Mutating a minibinder against a Microbacterium MarR-type protein

The target, an HTH marR-type domain-containing protein from Microbacterium: MPEPDRPEGGLGDAVRGLQDAMHGATIAIARAMGLNATDASALEHISYAQGQIGPTELGARLGISASSATEVVQRLVDSGHLERHRDERDRRRYVLVPTGAATDEVRTHLIPLRQRLDELEASFTASERTAIARYLCGAADVFRDATRNAPER

The starting binder, 76 residues long: SEERERKIFELREFLSNQFFSFFLFGSGDPEEAEEYKEVAYAEGYEEFGDEISEEDIRDAADDVHNYFYDIFERER

This is the structural model for those sequences.
């Protein structure tokens, strides 16, 4: 890619760069927690499920067999990232809950990021923040319209 | 059913992306977080309301909100 072809005010390049950096940060946090990609993805999906998710469903989401998903869950339990709780309404099922230790670990990485983002935002004037917000919200609307009818319709 | 579970998981993934960004870039104001939960519920209903009950969508929004709130806002 030639450097002269990169627009100086190329907001799209900035958005792509932000997207790439955010994805990289997610991977780096998982690595800092001692998790490989599969285990980190499992923990994320289980946390989002906040309820009953079986080995078949988890395996499908991770692209692995149900037996491999069971092994991933056991590793996360053994490493102190997950707990198994019996579902009070269906004792044949269990609920996988991230431990306080797991949430504390994630928090130690995310809070400094938010603090740095707060400082960054504070370095702009109110007028500049309004202009940035207008662009970001407008871009978000463009993507929402492309995936469905306009939100108010 | 298996299809229902798949759709609920898709809903929770959708909501998780929204709440993660909200809390990461947010002000930390508890009232703003509660207001955003209603916004996220409405967006989840718009996207999944034909396939998932209102109760399940609200439960998902509450659960995902609480997960990220615990990460970003919990007092030590």
């Amino acid at each position: 890619m030639p450097e002269p072809d990169r627009p100086e005010g190329g907001l799209g390049d900035a958005v792509r760069g932000l997207q790439d950096a955010m994805h990289g940060a997610t991977i780096a946090i998982a690595r800092a927690m001692g998790l490989n990609a599969t285990d980190a993805s499992a923990l994320e999906h289980i946390s989002y499920a906040q309820g009953q998710i079986g080995p078949t469903e988890l395996g499908a989401r991770l692209g692995i067999s149900a037996s491999s998903a069971t092994e991933v869950v056991q590793r996360l339990v053994d490493s102190g990232h997950l707990e198994r709780h019996r579902d009070e309404r269906d004792r044949r099922r269990y609920v996988l809950v991230p431990t306080g230790a797991a949430t504390d670990e994630v928090r130690t990485h995310l809070i400094p990021l938010r603090q740095r983002l707060d400082e960054l935002e504070a370095s702009f004037t109110a007028s500049e923040r309004t202009a940035i917000a207008r662009y970001l919200c407008g871009a978000a609307d463009v993507f929402r319209d492309a995936t469905r009818n306009a939100p108010e319709r | 059913s298996e299809e229902r579970e798949r759709k609920i998981f898709e809903l929770r993934e959708f909501l998780s992306n929204q709440f993660f960004s909200f809390f990461l870039f947010g002000s930390g104001d508890p009232e703003e977080a509660e207001e955003y939960k209603e916004v996220a519920y409405a967006e989840g209903y718009e996207e999944f309301g034909d396939e998932i009950s209102e109760e399940d969508i609200r439960d998902a929004a509450d659960d995902v909100h609480n997960y990220f709130y615990d990460i970003f806002e919990r007092e030590r």

The site lay mostly on the target's helices. In the starting complex, binder helix 1 ran from target Arg61, His45 and Tyr48 to a largely hydrophobic patch around target Leu110, Leu113, Arg114 and Leu117. Binder helix 3 also met Tyr48 and that patch, and reached target Val106 and Arg107, while helix 2 made a salt bridge to target Arg148.

All structures here were computed, and the rankings reflect predicted interfaces rather than measured affinities. Each candidate was made from, and compared with, the working design, meaning the best binder up to that point.

1. I71W, in helix 3, ranked far lower than the starting design. Binder Ile71 had rested against target Val106 and Arg107, with a backbone hydrogen bond to the arginine. The tryptophan variant could not be placed reliably on the target; the indole was probably too bulky for the space that isoleucine filled.

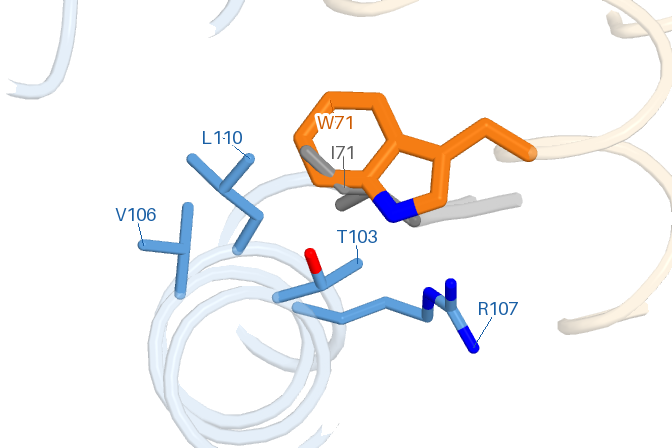
I71W beside target Thr103, Val106, Arg107 and Leu110, with the old side chain gray, the new one orange and target residues blue. The close-ups each come from a single predicted structure, whose polar contacts are dashed; a bond that most other predictions lack is treated as absent in the text.

2. E46R with F72R ranked far lower. In binder helix 2, Glu46 had paired with target Arg148, and in helix 3, Phe72 had covered target Leu110 and Arg114. No dependable complex emerged. Each mutation put a positive charge near a target arginine, so either could have been responsible.

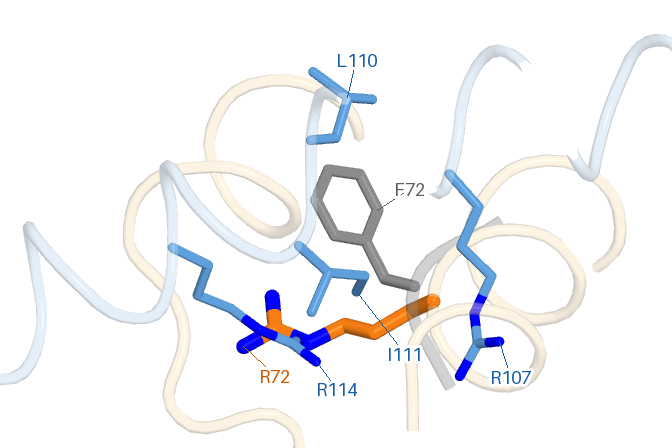
F72R, overlaid on the earlier pose, with target Arg107, Leu110, Ile111 and Arg114.

3. The candidate carrying S21D and F72A ranked far lower. Binder Ser21, in helix 1, had only grazed target Met22, whereas Phe72 was well seated against target Leu110 and Arg114. The variant's binding mode was uncertain. Losing the ring seemed the likelier cause, although a carboxylate beside methionine may also have hurt.

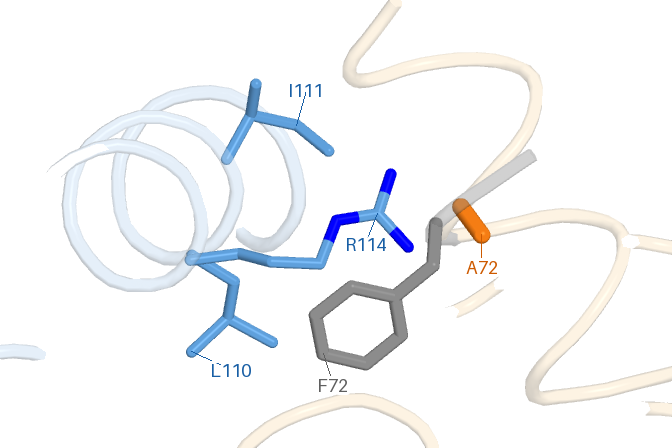
F72A, overlaid on the earlier pose, with target Leu110, Ile111 and Arg114.

4. Together, F23R and D70Q ranked far lower. The backbone of binder Phe23, in helix 1, had hydrogen-bonded to target Arg114, and Asp70, in helix 3, had brushed target Thr103 and Arg107. Repulsion between the new arginine and target Arg114 was plausible, but with paired mutations and no trustworthy placement it remained a guess.

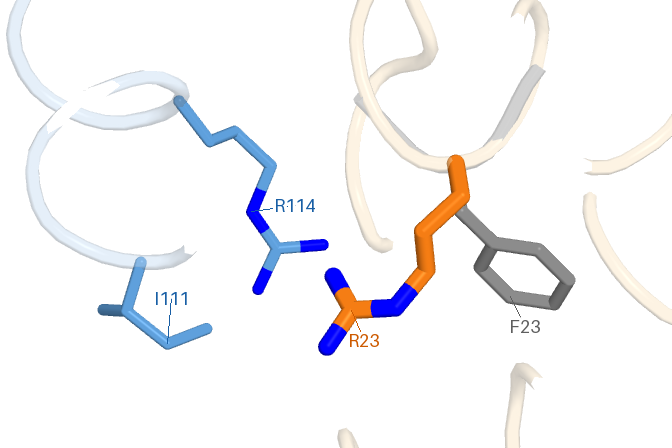
F23R, superposed on the earlier pose, near target Ile111 and Arg114.

5. L24K plus D70E ranked far lower. Binder Leu24, in helix 1, had nestled among target Leu113, Arg114 and Leu117, and the variant found no convincing position. Lysine brought charge to a greasy patch beside an arginine, which looked more disruptive than lengthening the peripheral acid at binder position 70.

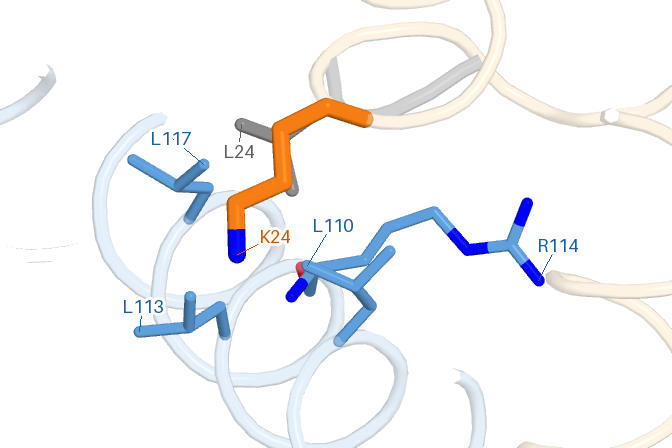
L24K, superposed on the earlier pose, among target Leu110, Leu113, Arg114 and Leu117.

6. S21G ranked about level with the starting binder, which remained the working design. The serine's faint contact with target Met22 disappeared, as did the packing of binder Ile71 against target Val106. The serine side chain apparently contributed little.

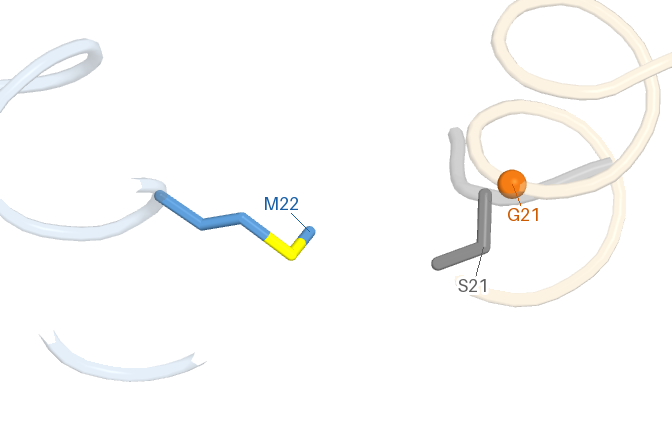
S21G next to target Met22.

7. E13N, in helix 1, ranked far higher and became the working design. Binder Glu13 had only skimmed target His45 and Tyr48, whereas Asn13 hydrogen-bonded to His45. Binder Glu5 also settled against target Ala60 and Arg61, forming a salt bridge with the latter, while binder Phe9 lost target Ile53 and binder Phe68 lost target Tyr48. The shorter, neutral amide may have suited the histidine better and let helix 1 seat more favorably.

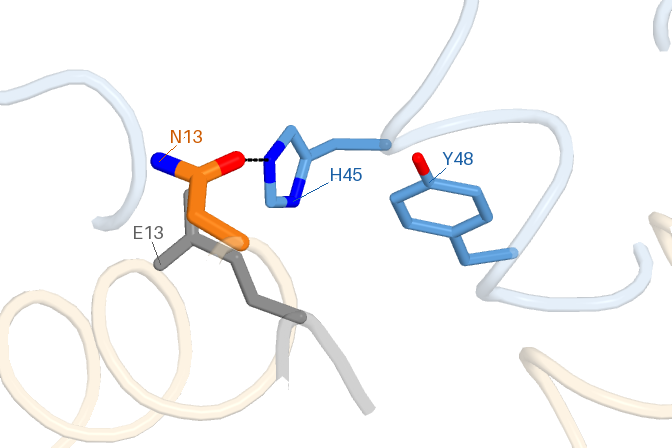
E13N with target His45 and Tyr48.

8. Combining F9Y and Y41F left the rank essentially unchanged, and neither was kept. In helix 1, binder Tyr9 retained the phenylalanine's packing against target His45, Arg61 and Leu62 and added a hydrogen bond to target Ser41. Binder position 41, in helix 2, had no persistent contact with the target as either residue.

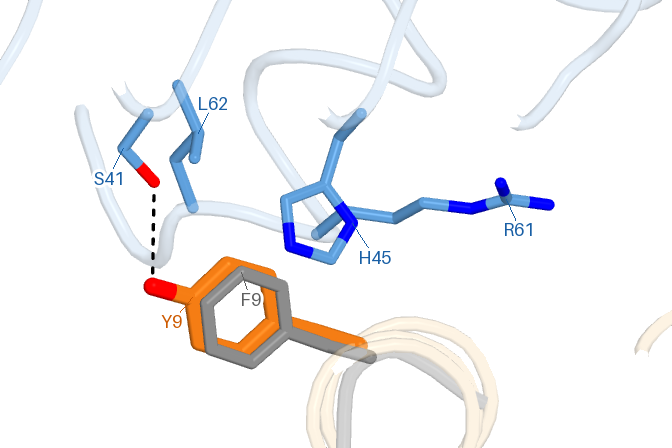
F9Y among target Ser41, His45, Arg61 and Leu62.

9. N13E with F25L ranked far lower. The restored binder Glu13 packed against target His45 and, this time, hydrogen-bonded to it. Further along helix 1, Phe25 had touched target Leu117, but Leu25 met target Met22 instead. Binder Glu43 gained a salt bridge to target Arg144. Reversing the earlier gain probably mattered, though F25L may have shared the cost. A hydrogen bond to the histidine was evidently not enough to hold the rank.

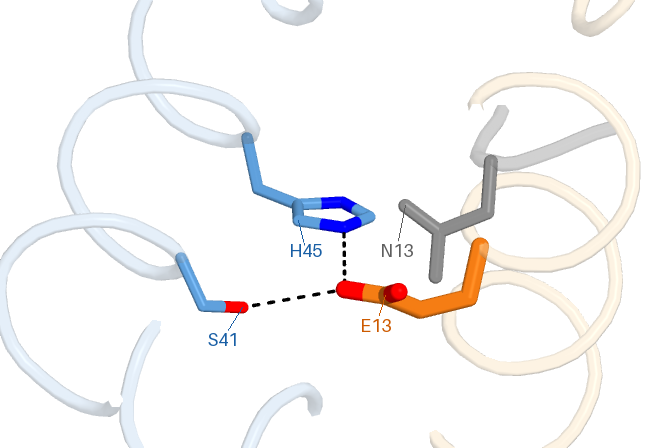
N13E with target Ser41 and His45.

10. On its own, F9Y ranked about the same as the working design and was not carried forward. The ring again lay against target His45, Arg61 and Leu62, with a new hydrogen bond to target Ser41. That bond may merely have repaid the cost of taking the hydroxyl out of water.

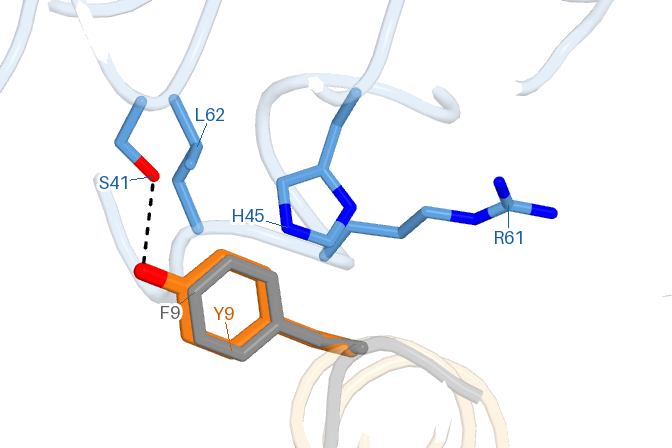
F9Y beside target Ser41, His45, Arg61 and Leu62.

11. I8L, in helix 1, made no real difference to the rank, so isoleucine stayed. Binder Ile8 had just reached target Arg61, and leucine made no lasting contact. Nearby, binder Arg12 traded its hydrogen bond to the backbone of target Tyr48 for packing against that residue. Position 8 appeared peripheral in this design.

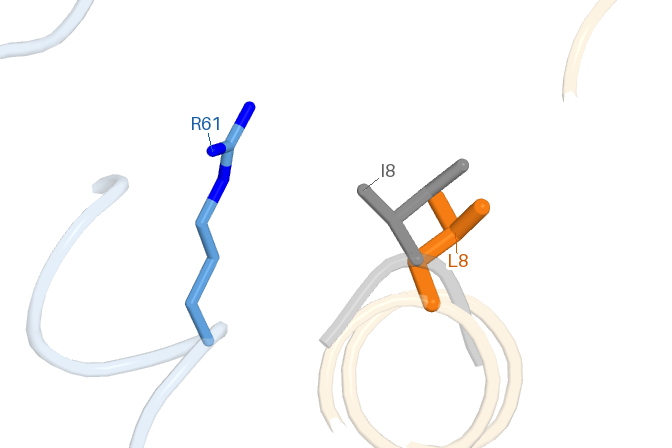
I8L near target Arg61.

12. The pair F9H and D63Y ranked far lower. Binder Phe9 had lain against target His45, Arg61 and Leu62, while Asp63, in helix 3, sat at the fringe of target Tyr48 and Gln50. The new complex was too uncertain to read. A smaller, more polar ring at position 9 could have weakened the packing, or the tyrosine could have crowded its neighbors.

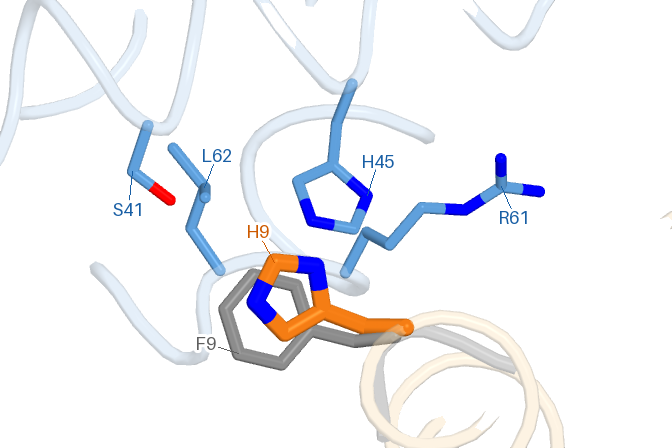
F9H, overlaid on the earlier pose, with target Ser41, His45, Arg61 and Leu62.

13. With E46L and F72M, the candidate ranked far lower. Binder Glu46 had by now only a marginal contact with target Arg148, and leucine held none. Binder Met72 packed against target Ile111 and Arg114 but lacked the phenylalanine's contact with target Leu110. The backbone hydrogen bonds from binder positions 72 and 23 to target Arg114 also vanished. This suggested that the ring organized that corner of the interface, although F72M was not tested alone.

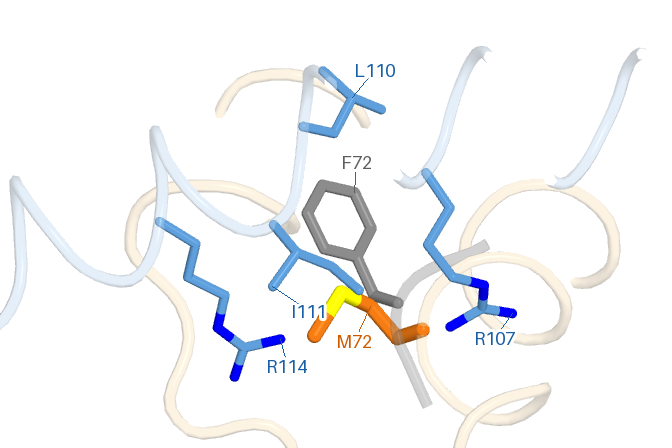
F72M with target Arg107, Leu110, Ile111 and Arg114.

14. I8F and F25R together ranked far lower. Binder Ile8 had lightly touched target Arg61, and binder Phe25 had leaned on target Leu117. The prediction gave no reliable arrangement for the variant. Arginine seemed a poor partner for that hydrophobic surface, but the added bulk at position 8 could not be excluded as a cause.

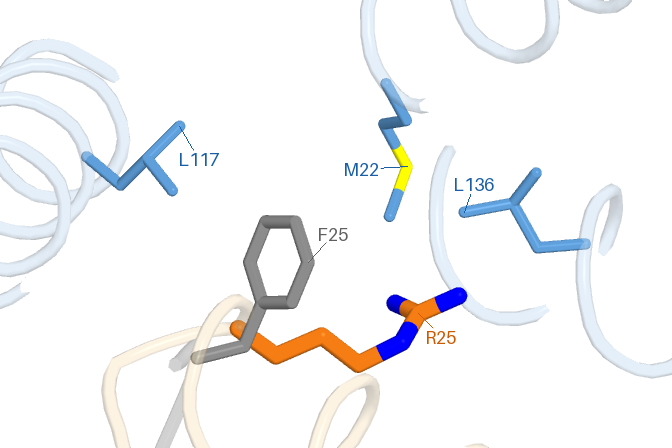
F25R, superposed on the earlier pose, near target Met22, Leu117 and Leu136.

15. G28L, in the loop after helix 1, ranked on a par with the working design and was not retained. Glycine had made no consistent contact, whereas Leu28 lay against target Arg114, and the backbone of binder Gly26 gained a hydrogen bond to the same arginine. Binder Glu73 lost its salt bridge there, so the gains and losses may have canceled.

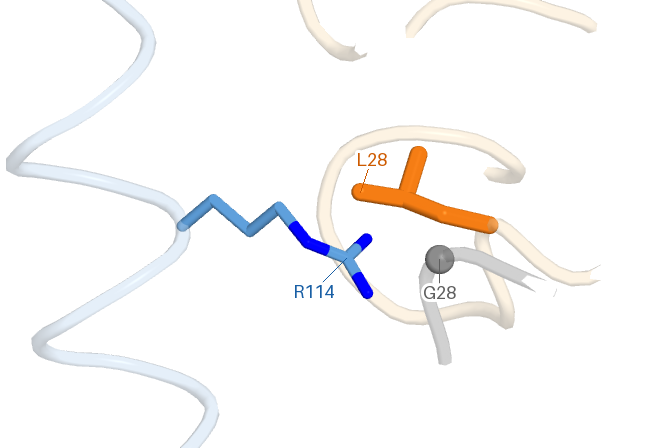
G28L beside target Arg114.

16. The mutation L24F ranked far lower. Phenylalanine touched target Leu113, Arg114 and Leu117 just as leucine had, and binder Arg12 gained packing against target Tyr48. The contacts did not explain the drop; perhaps the larger, flat ring fitted the patch less well.

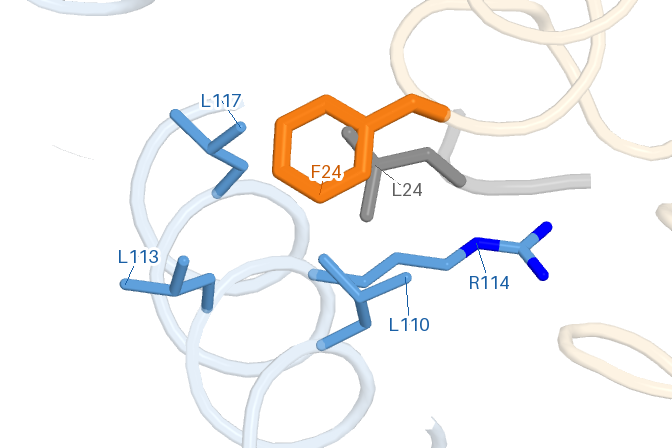
L24F among target Leu110, Leu113, Arg114 and Leu117.

17. L24Y ranked far lower. Where leucine had fitted against target Leu113, Arg114 and Leu117, tyrosine yielded no credible complex. Taken with the phenylalanine result, this suggested a patch sensitive to size and shape, with the hydroxyl a possible further burden.

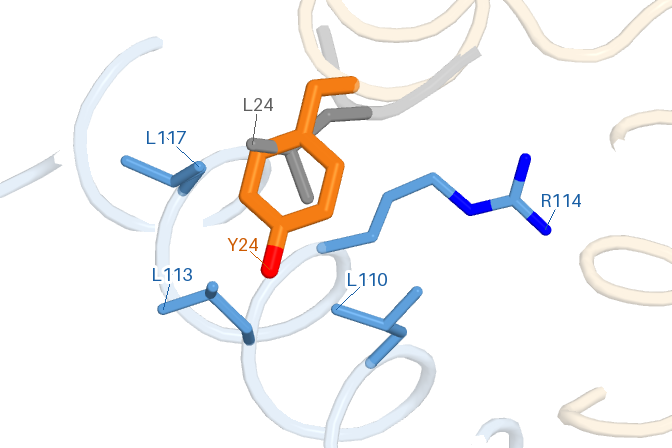
L24Y, overlaid on the earlier pose, among target Leu110, Leu113, Arg114 and Leu117.

18. R12H with S16G, both in helix 1, ranked higher and became the working design. Binder Arg12 had hydrogen-bonded to the backbone of target Tyr48 but sat near the like charge of target Arg61; His12 packed against the tyrosine instead. Binder Ser16 had packed against and hydrogen-bonded to that tyrosine, which Gly16 scarcely reached. Packing also appeared between binder Glu5 and target Glu57, binder Ile8 and target Arg61, and binder Phe68 and target Tyr48. Less repulsion and more room around the tyrosine may both have helped, but their contributions could not be separated.

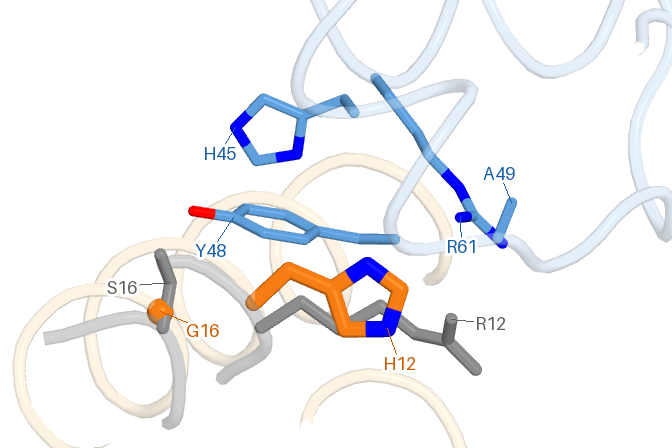
R12H and S16G with target His45, Tyr48, Ala49 and Arg61.

19. V64W, in helix 3, ranked far lower. Binder Val64 had rested on target Tyr48, and tryptophan kept that contact while reaching target Glu44. Binder His12, Asp63 and Tyr67 gained contacts in the same area, but binder Glu5 lost its packing against target Glu57 and Arg61, and binder Ile8 no longer packed against that arginine. The indole may have levered the start of helix 1 away from the target.

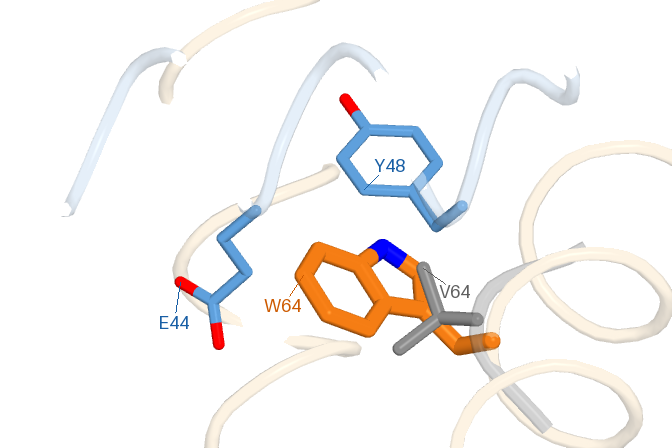
V64W with target Glu44 and Tyr48.

The best design overall was candidate 18, carrying E13N, R12H and S16G: SEERERKIFELHNFLGNQFFSFFLFGSGDPEEAEEYKEVAYAEGYEEFGDEISEEDIRDAADDVHNYFYDIFERER

It ranked far higher than the starting binder, and its interface was predicted with confidence.

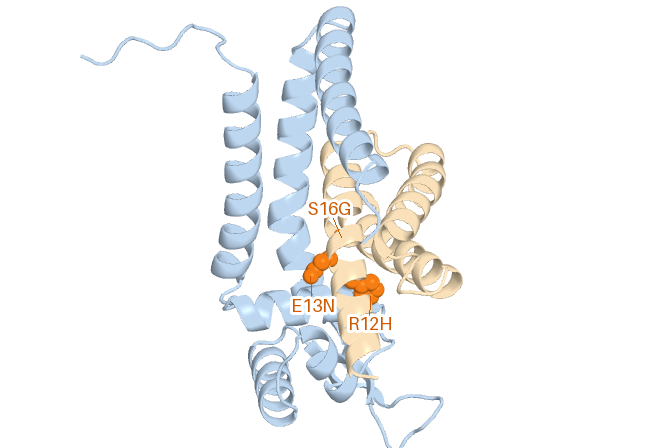
The whole final complex, with the target pale blue, the binder pale orange and side chains that differ from the start shown as orange spheres.

Around target His45 and Arg61, the predictions favored asparagine over glutamate at binder position 13, and either phenylalanine or tyrosine at position 9, with binder Glu5 supplying a salt bridge to the arginine. Around target Tyr48, they favored binder His12 and Gly16 as a pair, supported by Val64, Tyr67 and Phe68 from helix 3.

Along the target helix from Val106 to Leu117, they favored the binder's original hydrophobic residues: leucine at 24, isoleucine at 71 and, on the evidence of paired mutations only, phenylalanine at 25 and 72. Binder Phe20 covered target Leu110, while the backbones of binder Phe23 and Phe72 and the carboxylate of Glu73 held target Arg114.

The predictions went against larger aromatic side chains at binder positions 24, 64 and 71. They also went against every candidate that put a positive charge at 23, 24, 25 or 72, although each of those carried a second mutation. Added contacts alone did not ensure a higher rank, and the favored design left the hydrophobic residues intact while using smaller, largely neutral ones opposite target His45 and Tyr48.